Side-chain changes in an antibody Fv against Immunity protein 51

The target was bacterial Immunity protein 51: MEAYNFETTIKPFFWVASEKTFSVCLNAGTYKPDIFDWRKDEGFEGNGYDWVSLAKVFVNEKRPDIAEEIKFDPEADMFCAYSSNPEKLKEFVLDFKKTCEDELAIQDLFSRAELD

The starting Fv, numbered sequentially along each chain, was: VH: QVQLVQSGAEVKKPGSSVKVSCKASGYDFKVGSIHWVRQAPGQGLEWMGIIFVGIDITYYNQRFKGRVTITADESTSTAYMELSSLRSEDTAVYYCARKDRELQALLYWGQGTLVTVSS VL: DIVMTQTPLSLSVTPGQPASISCRSSQSLGKRKGNTYLHWYLQKPGQSPQLLIYKLSNRFSGVPDRFSGSGSGTDFTLKISRVEAEDVGVYYCMQTLEFPRTFGQGTKLEIK

Predicted structure:
């Protein structure tokens, strides 16, 4: 697989590779911030913690086969998912981004998100 | 085991700059973030900013706007905090810290670096 | 910015007696079913801060069970059920809900 093509495909998510741990990150607020608007009164602000809330519903419902491989490490404005398994993490971010770009699908998933 | 080892104490004149280093070990430095926190003598803790090392993104406390620069060198696993236009009020112990990814809290702290600003 | 206000700023406690430290945030940190990103640190004399309680009420490994954290919304409390000499230092609450990260002013605990 071509690293340049993958990293371009997942933008605005960023890939961070090392020998043992792989991460994919998103600077919250720069990508589809409107996903979170309709639940703002519940405390969803579209920050990194809220992106984790959304990603957890996605993984548990759409990719339960990789759920135990994917961990989350948010910081206020930064979403981060990580794994020791780079192939599963790549599958996660490709599928998650594709779902985020389907407005009906992502809003349906978000309706079941719990605050992180 | 995660360790953060900081550079030694410094004495500086007003108007100059200081650059404190924080060498990390025991984890993958490229992954996650390093925070900087300072503490003036007899005072509380004050958060200065954060760097997400692997993607080179920084956020700063606006109280330091224009004076603080946080960087990282992946090849040496070292983060840096530079504070410019020093004033006597900048006399403090400066800490670097790392969040534990599972606890979501600052767990690992450097030993602190005393920076004294005096004429 | 979320302002964190601690009370009292200083405590003097007889060994074996309870202590309670209050921390109030200018905005809600607690959400109905979410984590509360409020942490407690102890800074012993001459040392770096050390984690006591993370995410409201979780004791960090090795922290004695006489320490407990509680609260909701904007009002949070660290309790020490029976103060010991080793508890001397300055206690800080810290929020990590948003940037900038902010600490309370600190509560100095001394033995009477």
């Amino acid at each position: 697989m071509e690293a340049y093509n993958f990293e371009t495909t997942i933008k605005p998510f960023f890939w961070v590779a090392s020998e043992k741990t792989f991460s994919v990150c998103l600077n919250a607020g720069t990508y589809k911030p409107d996903i979170f608007d309709w639940r703002k009164d519940e405390g969803f602000e579209g920050n990194g913690y809220d992106w984790v809330s959304l990603a957890k519903v996605f993984v548990n419902e759409k990719r339960p086969d990789i759920a135990e491989e994917i961990k989350f490490d948010p910081e206020a404005d930064m979403f981060c998912a990580y794994s020791s398994n780079p192939e599963k993490l790549k599958e996660f971010v490709l599928d998650f981004k594709k779902t985020c770009e389907d407005e009906l699908a992502i809003q349906d998933l978000f309706s079941r998100a719990e605050l992180d | 085991q995660v360790q953060l080892v900081q550079s030694g104490a410094e004495v500086k004149k007003p108007g100059s700059s200081v650059k404190v280093s924080c060498k990390a070990s025991g984890y993958d430095f490229k992954v996650g973030s390093i925070h900087w926190v300072r503490q003036a003598p007899g005072q509380g803790l004050e958060w200065m900013g954060i760097i997400f090392v692997g993607i080179d993104i920084t956020y700063y406390n606006q109280r330091f706007k224009g004076r603080v620069t946080i960087t990282a060198d992946e090849s040496t696993s070292t983060a840096y905090m530079e504070l410019s236009s020093l004033r006597s009020e900048d006399t403090a112990v400066y800490y670097c810290a790392r969040k534990d990814r599972e606890l979501q809290a600052l767990l690992y702290w450097g030993q602190g670096t005393l920076v004294t600003v005096s004429s | 910015d979320i302002v964190m206000t601690q009370t009292p700023l200083s405590l003097s406690v007889t060994p074996g007696q309870p202590a309670s430290i209050s921390c109030r945030s200018s905005q809600s940190l607690g959400k109905r079913k979410g984590n509360t990103y409020l942490h407690w640190y102890l800074q012993k004399p001459g040392q770096s801060p050390q984690l006591l309680i993370y995410k409201l009420s979780n004791r960090f490994s090795g922290v004695p069970d006489r320490f407990s954290g509680s609260g909701s919304g904007t009002d949070f409390t660290l309790k020490i059920s029976r103060v010991e000499a080793e508890d001397v230092g300055v206690y800080y609450c810290m929020q990590t809900l948003e940037f900038p990260r902010t600490f309370g002013q600190g509560t100095k605990l001394e033995i009477k």

All structures and binding effects here were computed, and none was tested by experiment.

The first variant combined heavy-chain p.Leu103Ile / light-chain p.Arg32Lys. Leu103 had no persistent target contact, and Arg32 only grazed target Leu115. The pair was predicted to boost binding and became the template. Neither new residue held a contact, and heavy-chain Gln104 lost its hydrogen bond to target Asp73, so the contacts did not explain the gain.

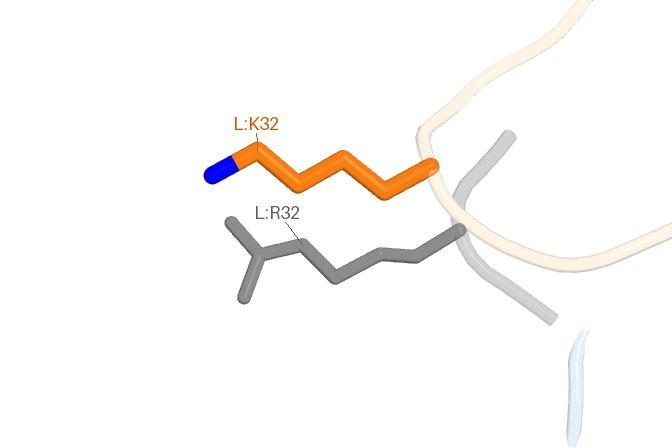
Light-chain p.Arg32Lys is shown with the old side chain gray and the new one orange; target residues, blue in close-ups, are too distant to appear. Here and below, any dashes link polar atoms that lie close in one sampled model; the discussion ignores those that don't recur across predictions.

Light-chain p.Asn35Glu replaced a residue that lay against target Asp116 and shared a backbone hydrogen bond with it. Predicted affinity fell, so Asn stayed. Glu kept both contacts, but placing a carboxylate beside the target's acidic C-terminal residue probably caused repulsion.

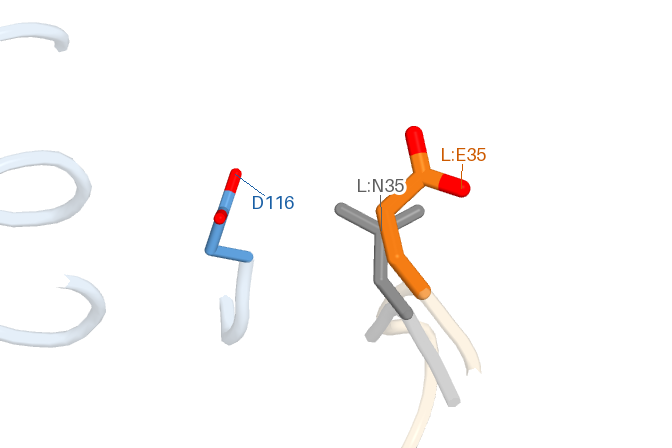
Light-chain p.Asn35Glu is shown with target Asp116.

Heavy-chain p.Val31Phe enlarged a CDR-H1 residue resting on target Thr21. This variant was expected to be a weaker binder and was dropped. Phe reached target Ser18, Thr21, Phe22 and Ser23, while heavy-chain Arg101 lost its hydrogen bond to Ser23. The ring may have crowded a useful polar interaction.

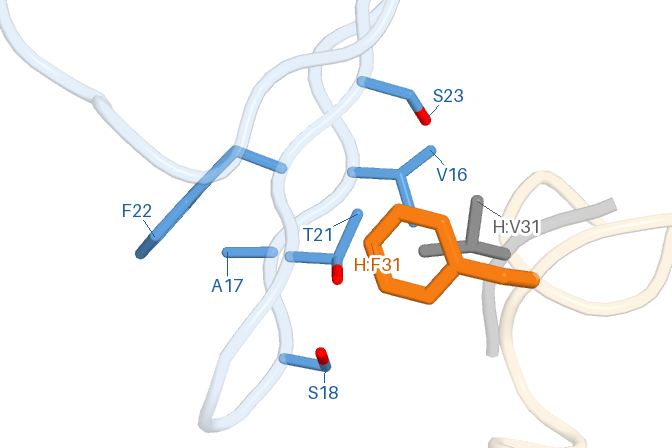
Heavy-chain p.Val31Phe appears with target Ser18, Thr21, Phe22 and Ser23.

Light-chain p.Thr96Met altered a CDR-L3 residue whose backbone hydrogen-bonded to target Tyr49. Predicted affinity was essentially unchanged, and the template stood. Met made the same bond, which required no particular side-chain group.

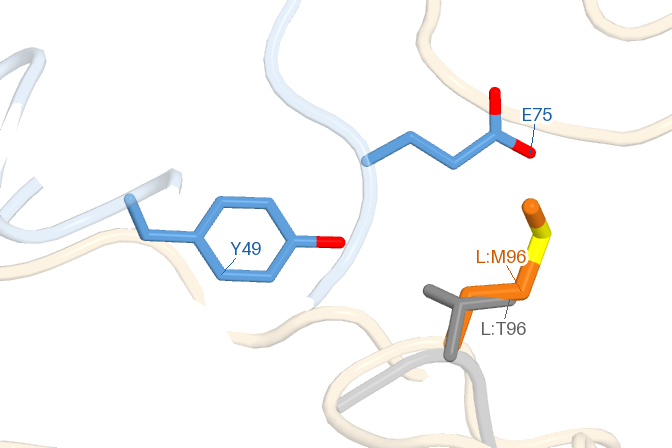
Light-chain p.Thr96Met is drawn with target Tyr49 and Glu75.

Light-chain p.Thr96Ser removed a methyl group from that same partner of target Tyr49. The modelled interaction got stronger, and Ser joined the template. The backbone bond persisted and no contacts changed. A smaller side chain may have suited the loop, though the contacts themselves offered no explanation.

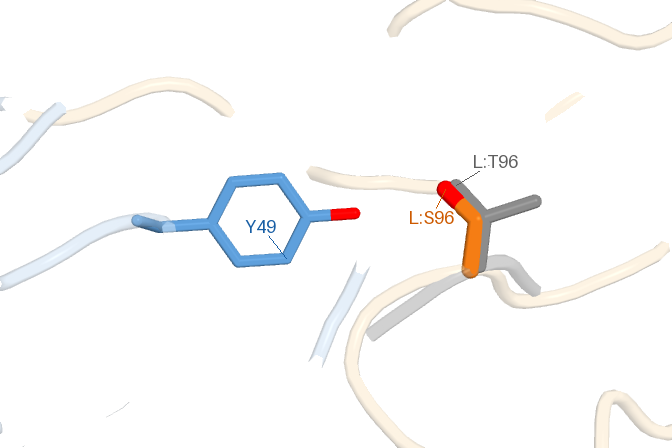
Light-chain p.Thr96Ser is shown beside target Tyr49.

Next came light-chain p.Gly34Leu/p.Ser96Phe. Gly34 brushed target Leu115 and Asp116, and Ser96 held the backbone bond to Tyr49. The combination was computed to be unfavorable and was discarded. Leu only skimmed target Glu114 through Asp116, while Phe kept the bond and pressed against target Glu75. Light-chain Phe99 lost contact with Glu75, and light-chain Tyr37 lost its bond to the Asp116 backbone. Bulk at either site could have displaced these neighbors.

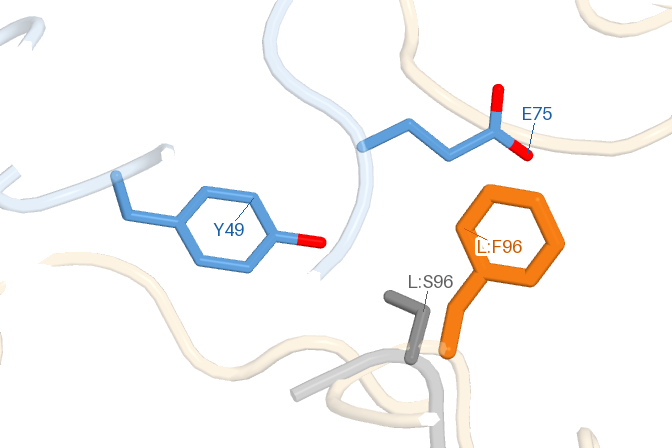
Light-chain p.Ser96Phe appears with target Tyr49 and Glu75.

Light-chain p.Lys31Glu reversed the charge of a residue lying against target Gly43 and Leu115. Predicted binding stayed about level, and Lys was retained. Glu made no lasting contact, suggesting that those two contacts had contributed little.

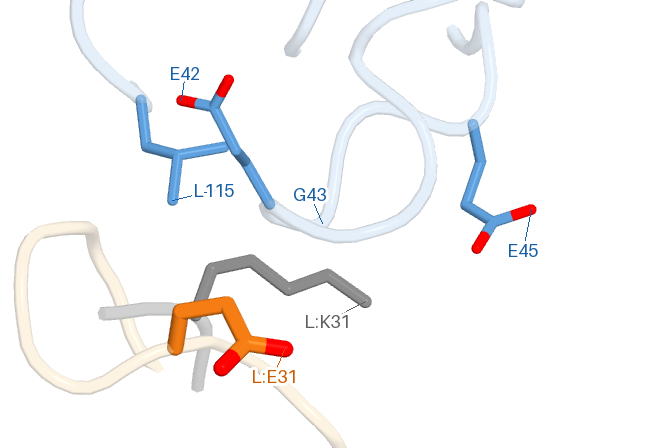
Light-chain p.Lys31Glu is drawn with target Glu42, Gly43, Glu45 and Leu115.

Heavy-chain p.Ile55Trp/p.Lys99Leu involved two loops. Ile55 in CDR-H2 sat against target Phe14 and Met78. Lys99 in CDR-H3 formed salt bridges with target Asp73 and Glu75 and a hydrogen bond to the Pro74 backbone. Predicted affinity fell sharply, and neither change was kept. Trp covered target Phe14, Val16, Cys25 and Cys80, whereas Leu merely leaned on Glu75. Removing the positive charge from this acidic loop was the likeliest cause, although Trp could have contributed.

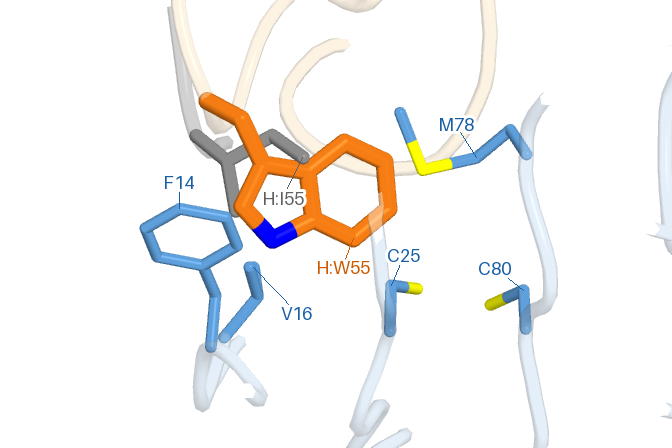
Heavy-chain p.Ile55Trp is shown with target Phe14, Val16, Cys25, Met78 and Cys80.

Light-chain p.Tyr37Arg replaced a CDR-L1 ring that contacted target Tyr49 and hydrogen-bonded to Asp116. The change was predicted to boost binding and entered the template. Arg preserved the Tyr49 contact and formed a salt bridge with Asp116, while heavy-chain Gln104 gained a hydrogen bond to the target Phe72 backbone. Arginine plausibly fitted because it can lie along an aromatic ring while presenting a positive charge to an acid.

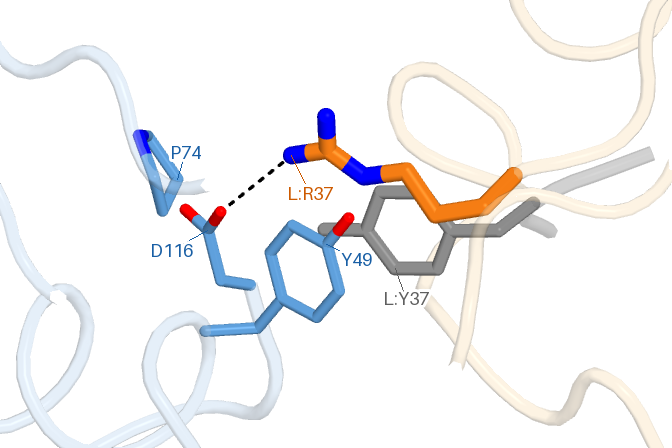
Light-chain p.Tyr37Arg appears with target Tyr49, Pro74 and Asp116.

Heavy-chain p.Ser33Arg/p.His35Tyr exchanged two residues that each hydrogen-bonded to target Glu75. The modelled interaction got weaker, leaving the template as it was. Arg formed salt bridges with target Asp73 and Glu75, and Tyr still bonded to Glu75. However, heavy-chain Asp28, Ile55 and Tyr59 lost contact with target Ser18, Met78 and Asp77, respectively. The larger pair may have disturbed the surrounding fit.

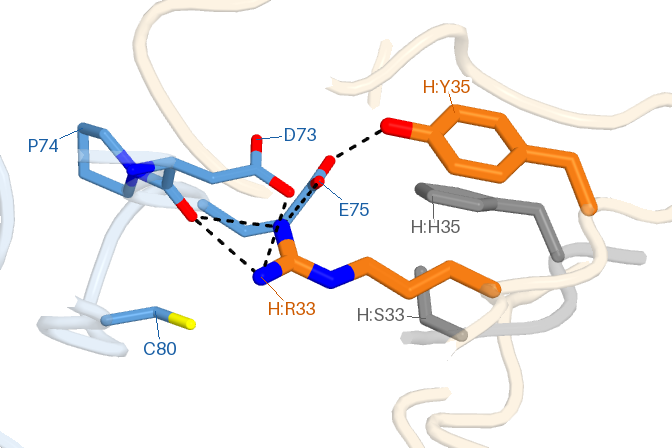
Heavy-chain p.Ser33Arg/p.His35Tyr is drawn with target Asp73, Pro74, Glu75 and Cys80.

In heavy-chain p.Lys99Leu / light-chain p.Phe99Arg, the residues replaced were the lysine bridging target Asp73 and Glu75 and a ring lying across target Glu75, Ala76 and Asp77. The variant was expected to be a much weaker binder and was set aside. Leu scarcely reached the two acids, and Arg traded the ring's contacts for a salt bridge with Asp77. This second steep decline again implicated the lysine, though its removal was never tested alone.

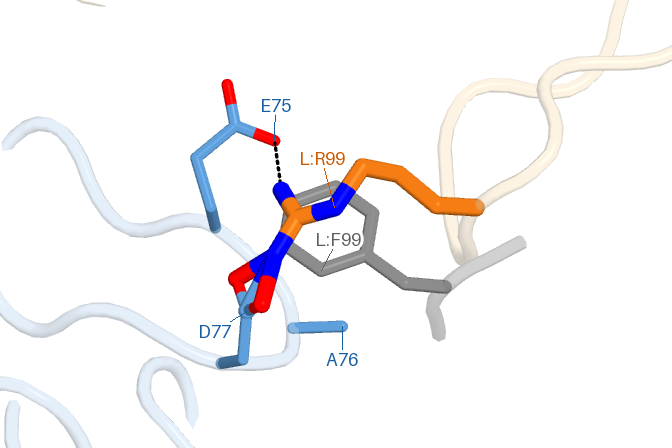
Light-chain p.Phe99Arg is shown with target Glu75, Ala76 and Asp77.

Light-chain p.Glu98Gln neutralized a residue in marginal contact with target Ala76. The change was computed to be roughly neutral and was not adopted. Gln only brushed target Glu45 and Ala76, so the position was probably too peripheral for its charge to matter much.

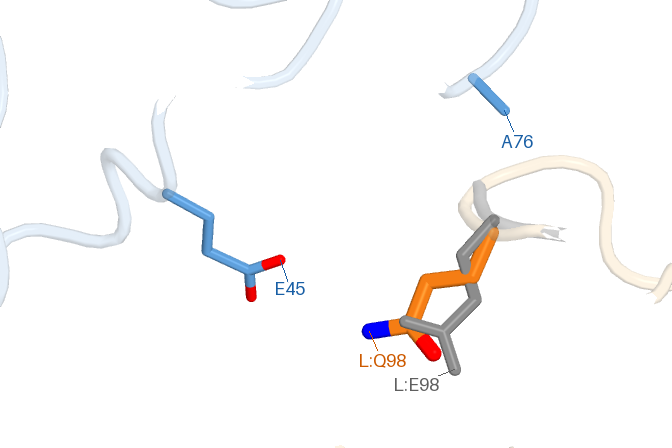
Light-chain p.Glu98Gln appears with target Glu45 and Ala76.

Light-chain p.Arg37Ile put a branched hydrocarbon in place of the arginine that touched target Tyr49 and paired with Asp116. It was predicted to diminish binding greatly, so Arg remained. Ile still met Tyr49 but could not form the salt bridge, a likely source of the loss. Light-chain Phe99 also lost contact with target Asp77.

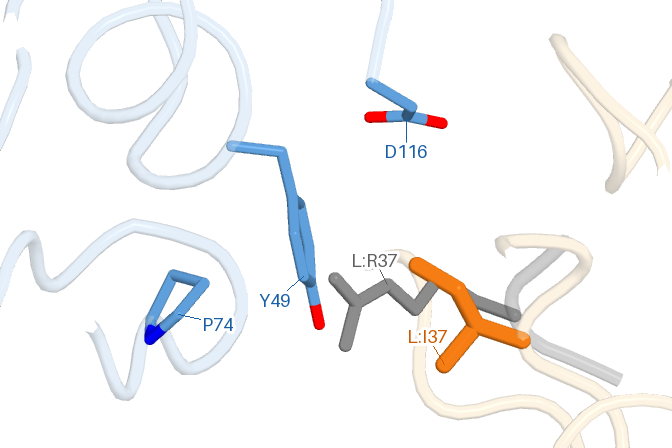
Light-chain p.Arg37Ile is drawn with target Tyr49, Pro74 and Asp116.

Light-chain p.Lys31Met/p.Leu97Trp changed two residues that, in this template, both rested against target Tyr49, with Lys31 also forming a salt bridge to target Asp50. Predicted affinity fell, and the pair was rejected. Met contacted target Leu115 instead, while Trp kept Tyr49 and hydrogen-bonded to target Glu45. Either the lost charge pair or the bulky indole could have been responsible.

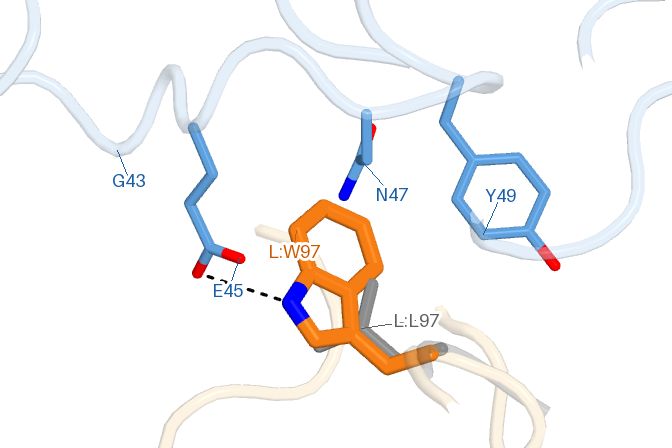
Light-chain p.Leu97Trp is shown with target Gly43, Glu45, Asn47 and Tyr49.

Heavy-chain p.His35Arg lengthened a hydrogen-bond partner of target Glu75. This was computed to be unfavorable, and His stayed. Arg made a salt bridge to Glu75, but heavy-chain Ser33 and Ile50 both lost their contacts with that acid. The new charge pair apparently did not repay the disruption around it.

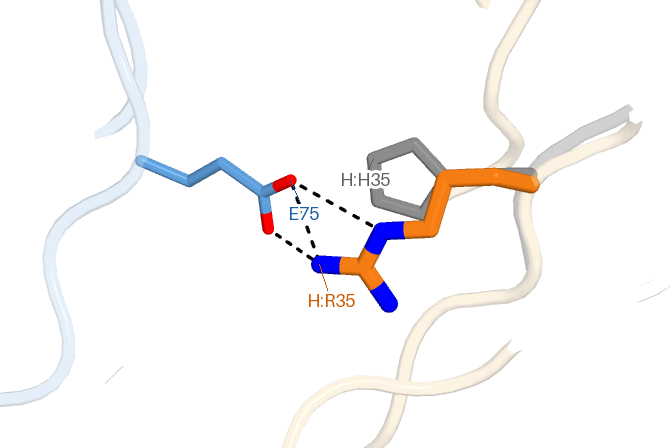
Heavy-chain p.His35Arg appears beside target Glu75.

Another variant carried heavy-chain p.Arg101His / light-chain p.Phe99Leu. Arg101 hydrogen-bonded to target Ser23, paired with Asp73 and lay against Tyr82, while Phe99 covered target Glu75 through Asp77. The modelled interaction got far weaker, and the template was retained. The complex could not be placed reliably, so no new contacts could be read. Shortening the arginine, removing the ring, or both may have cost an anchor.

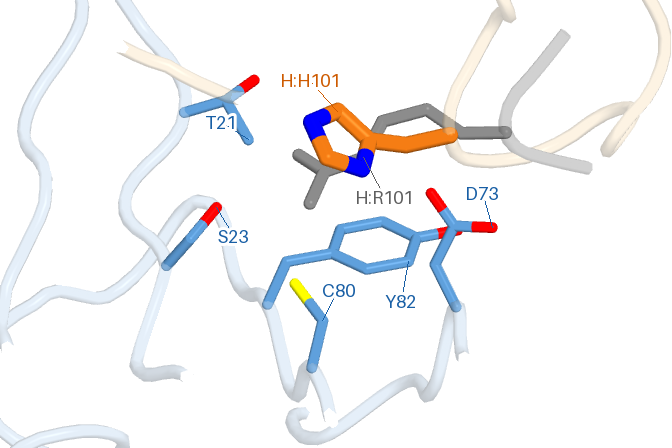
Heavy-chain p.Arg101His is drawn with target Thr21, Ser23, Asp73, Cys80 and Tyr82.

Light-chain p.Arg37Val again replaced the arginine contacting target Tyr49 and Asp116. It was predicted to diminish binding and was not carried forward. Like Ile, Val kept Tyr49 without the salt bridge, supporting a role for the charge. The contacts did not reveal why its penalty was smaller than that of Ile.

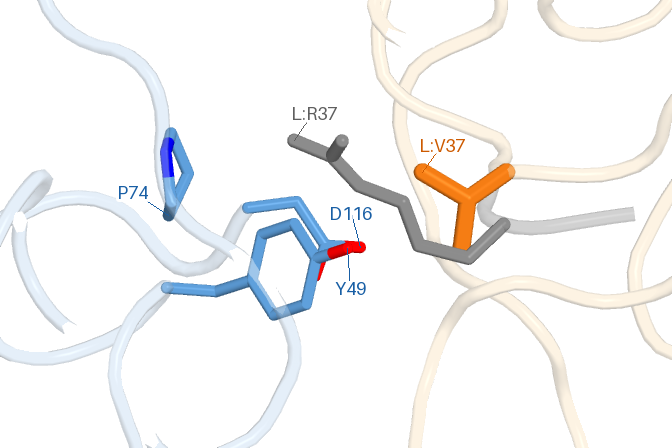
Light-chain p.Arg37Val is shown with target Tyr49, Pro74 and Asp116.

The best design carried heavy-chain p.Leu103Ile and light-chain p.Arg32Lys/p.Tyr37Arg/p.Thr96Ser, and it was expected to be a far stronger binder than the starting Fv. Its sequence was: VH: QVQLVQSGAEVKKPGSSVKVSCKASGYDFKVGSIHWVRQAPGQGLEWMGIIFVGIDITYYNQRFKGRVTITADESTSTAYMELSSLRSEDTAVYYCARKDREIQALLYWGQGTLVTVSS VL: DIVMTQTPLSLSVTPGQPASISCRSSQSLGKKKGNTRLHWYLQKPGQSPQLLIYKLSNRFSGVPDRFSGSGSGTDFTLKISRVEAEDVGVYYCMQSLEFPRTFGQGTKLEIK

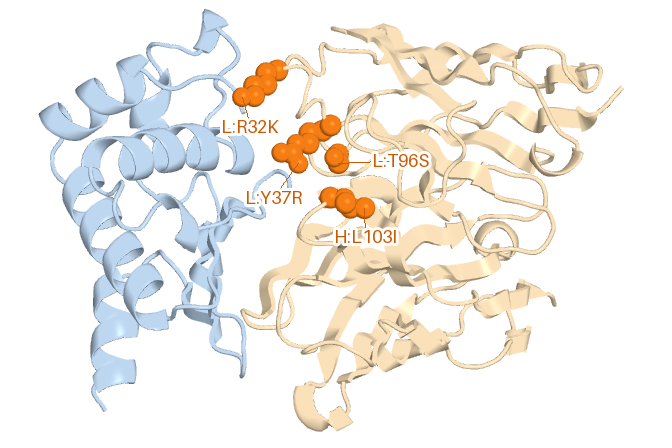
The whole final complex is shown with the target pale blue, the binder pale orange and the side chains that differ from the start as orange spheres.

Overall, the predictions favored well-placed positive charges facing the target's acids. Heavy-chain Lys99 and Arg101 and light-chain Arg101 engaged target Asp73 and Glu75, while light-chain Arg37, the charge best supported by single changes, paired with target Asp116. Around Glu75, the models preferred the compact hydrogen-bonding heavy-chain Ser33 and His35 to the larger residues tried, and small Ser did best at light-chain position 96.

The favored design also kept nonpolar contacts, with heavy-chain Phe52, Ile55 and Ile57 over the target's Phe14 and Met78 patch and light-chain Phe99 across target Glu75 through Asp77, although no variant isolated their contributions. The predictions argued against replacing the anchoring cations with aliphatic residues, putting an acid at light-chain position 35, and adding bulk, even positively charged bulk, that won new contacts at the expense of existing ones.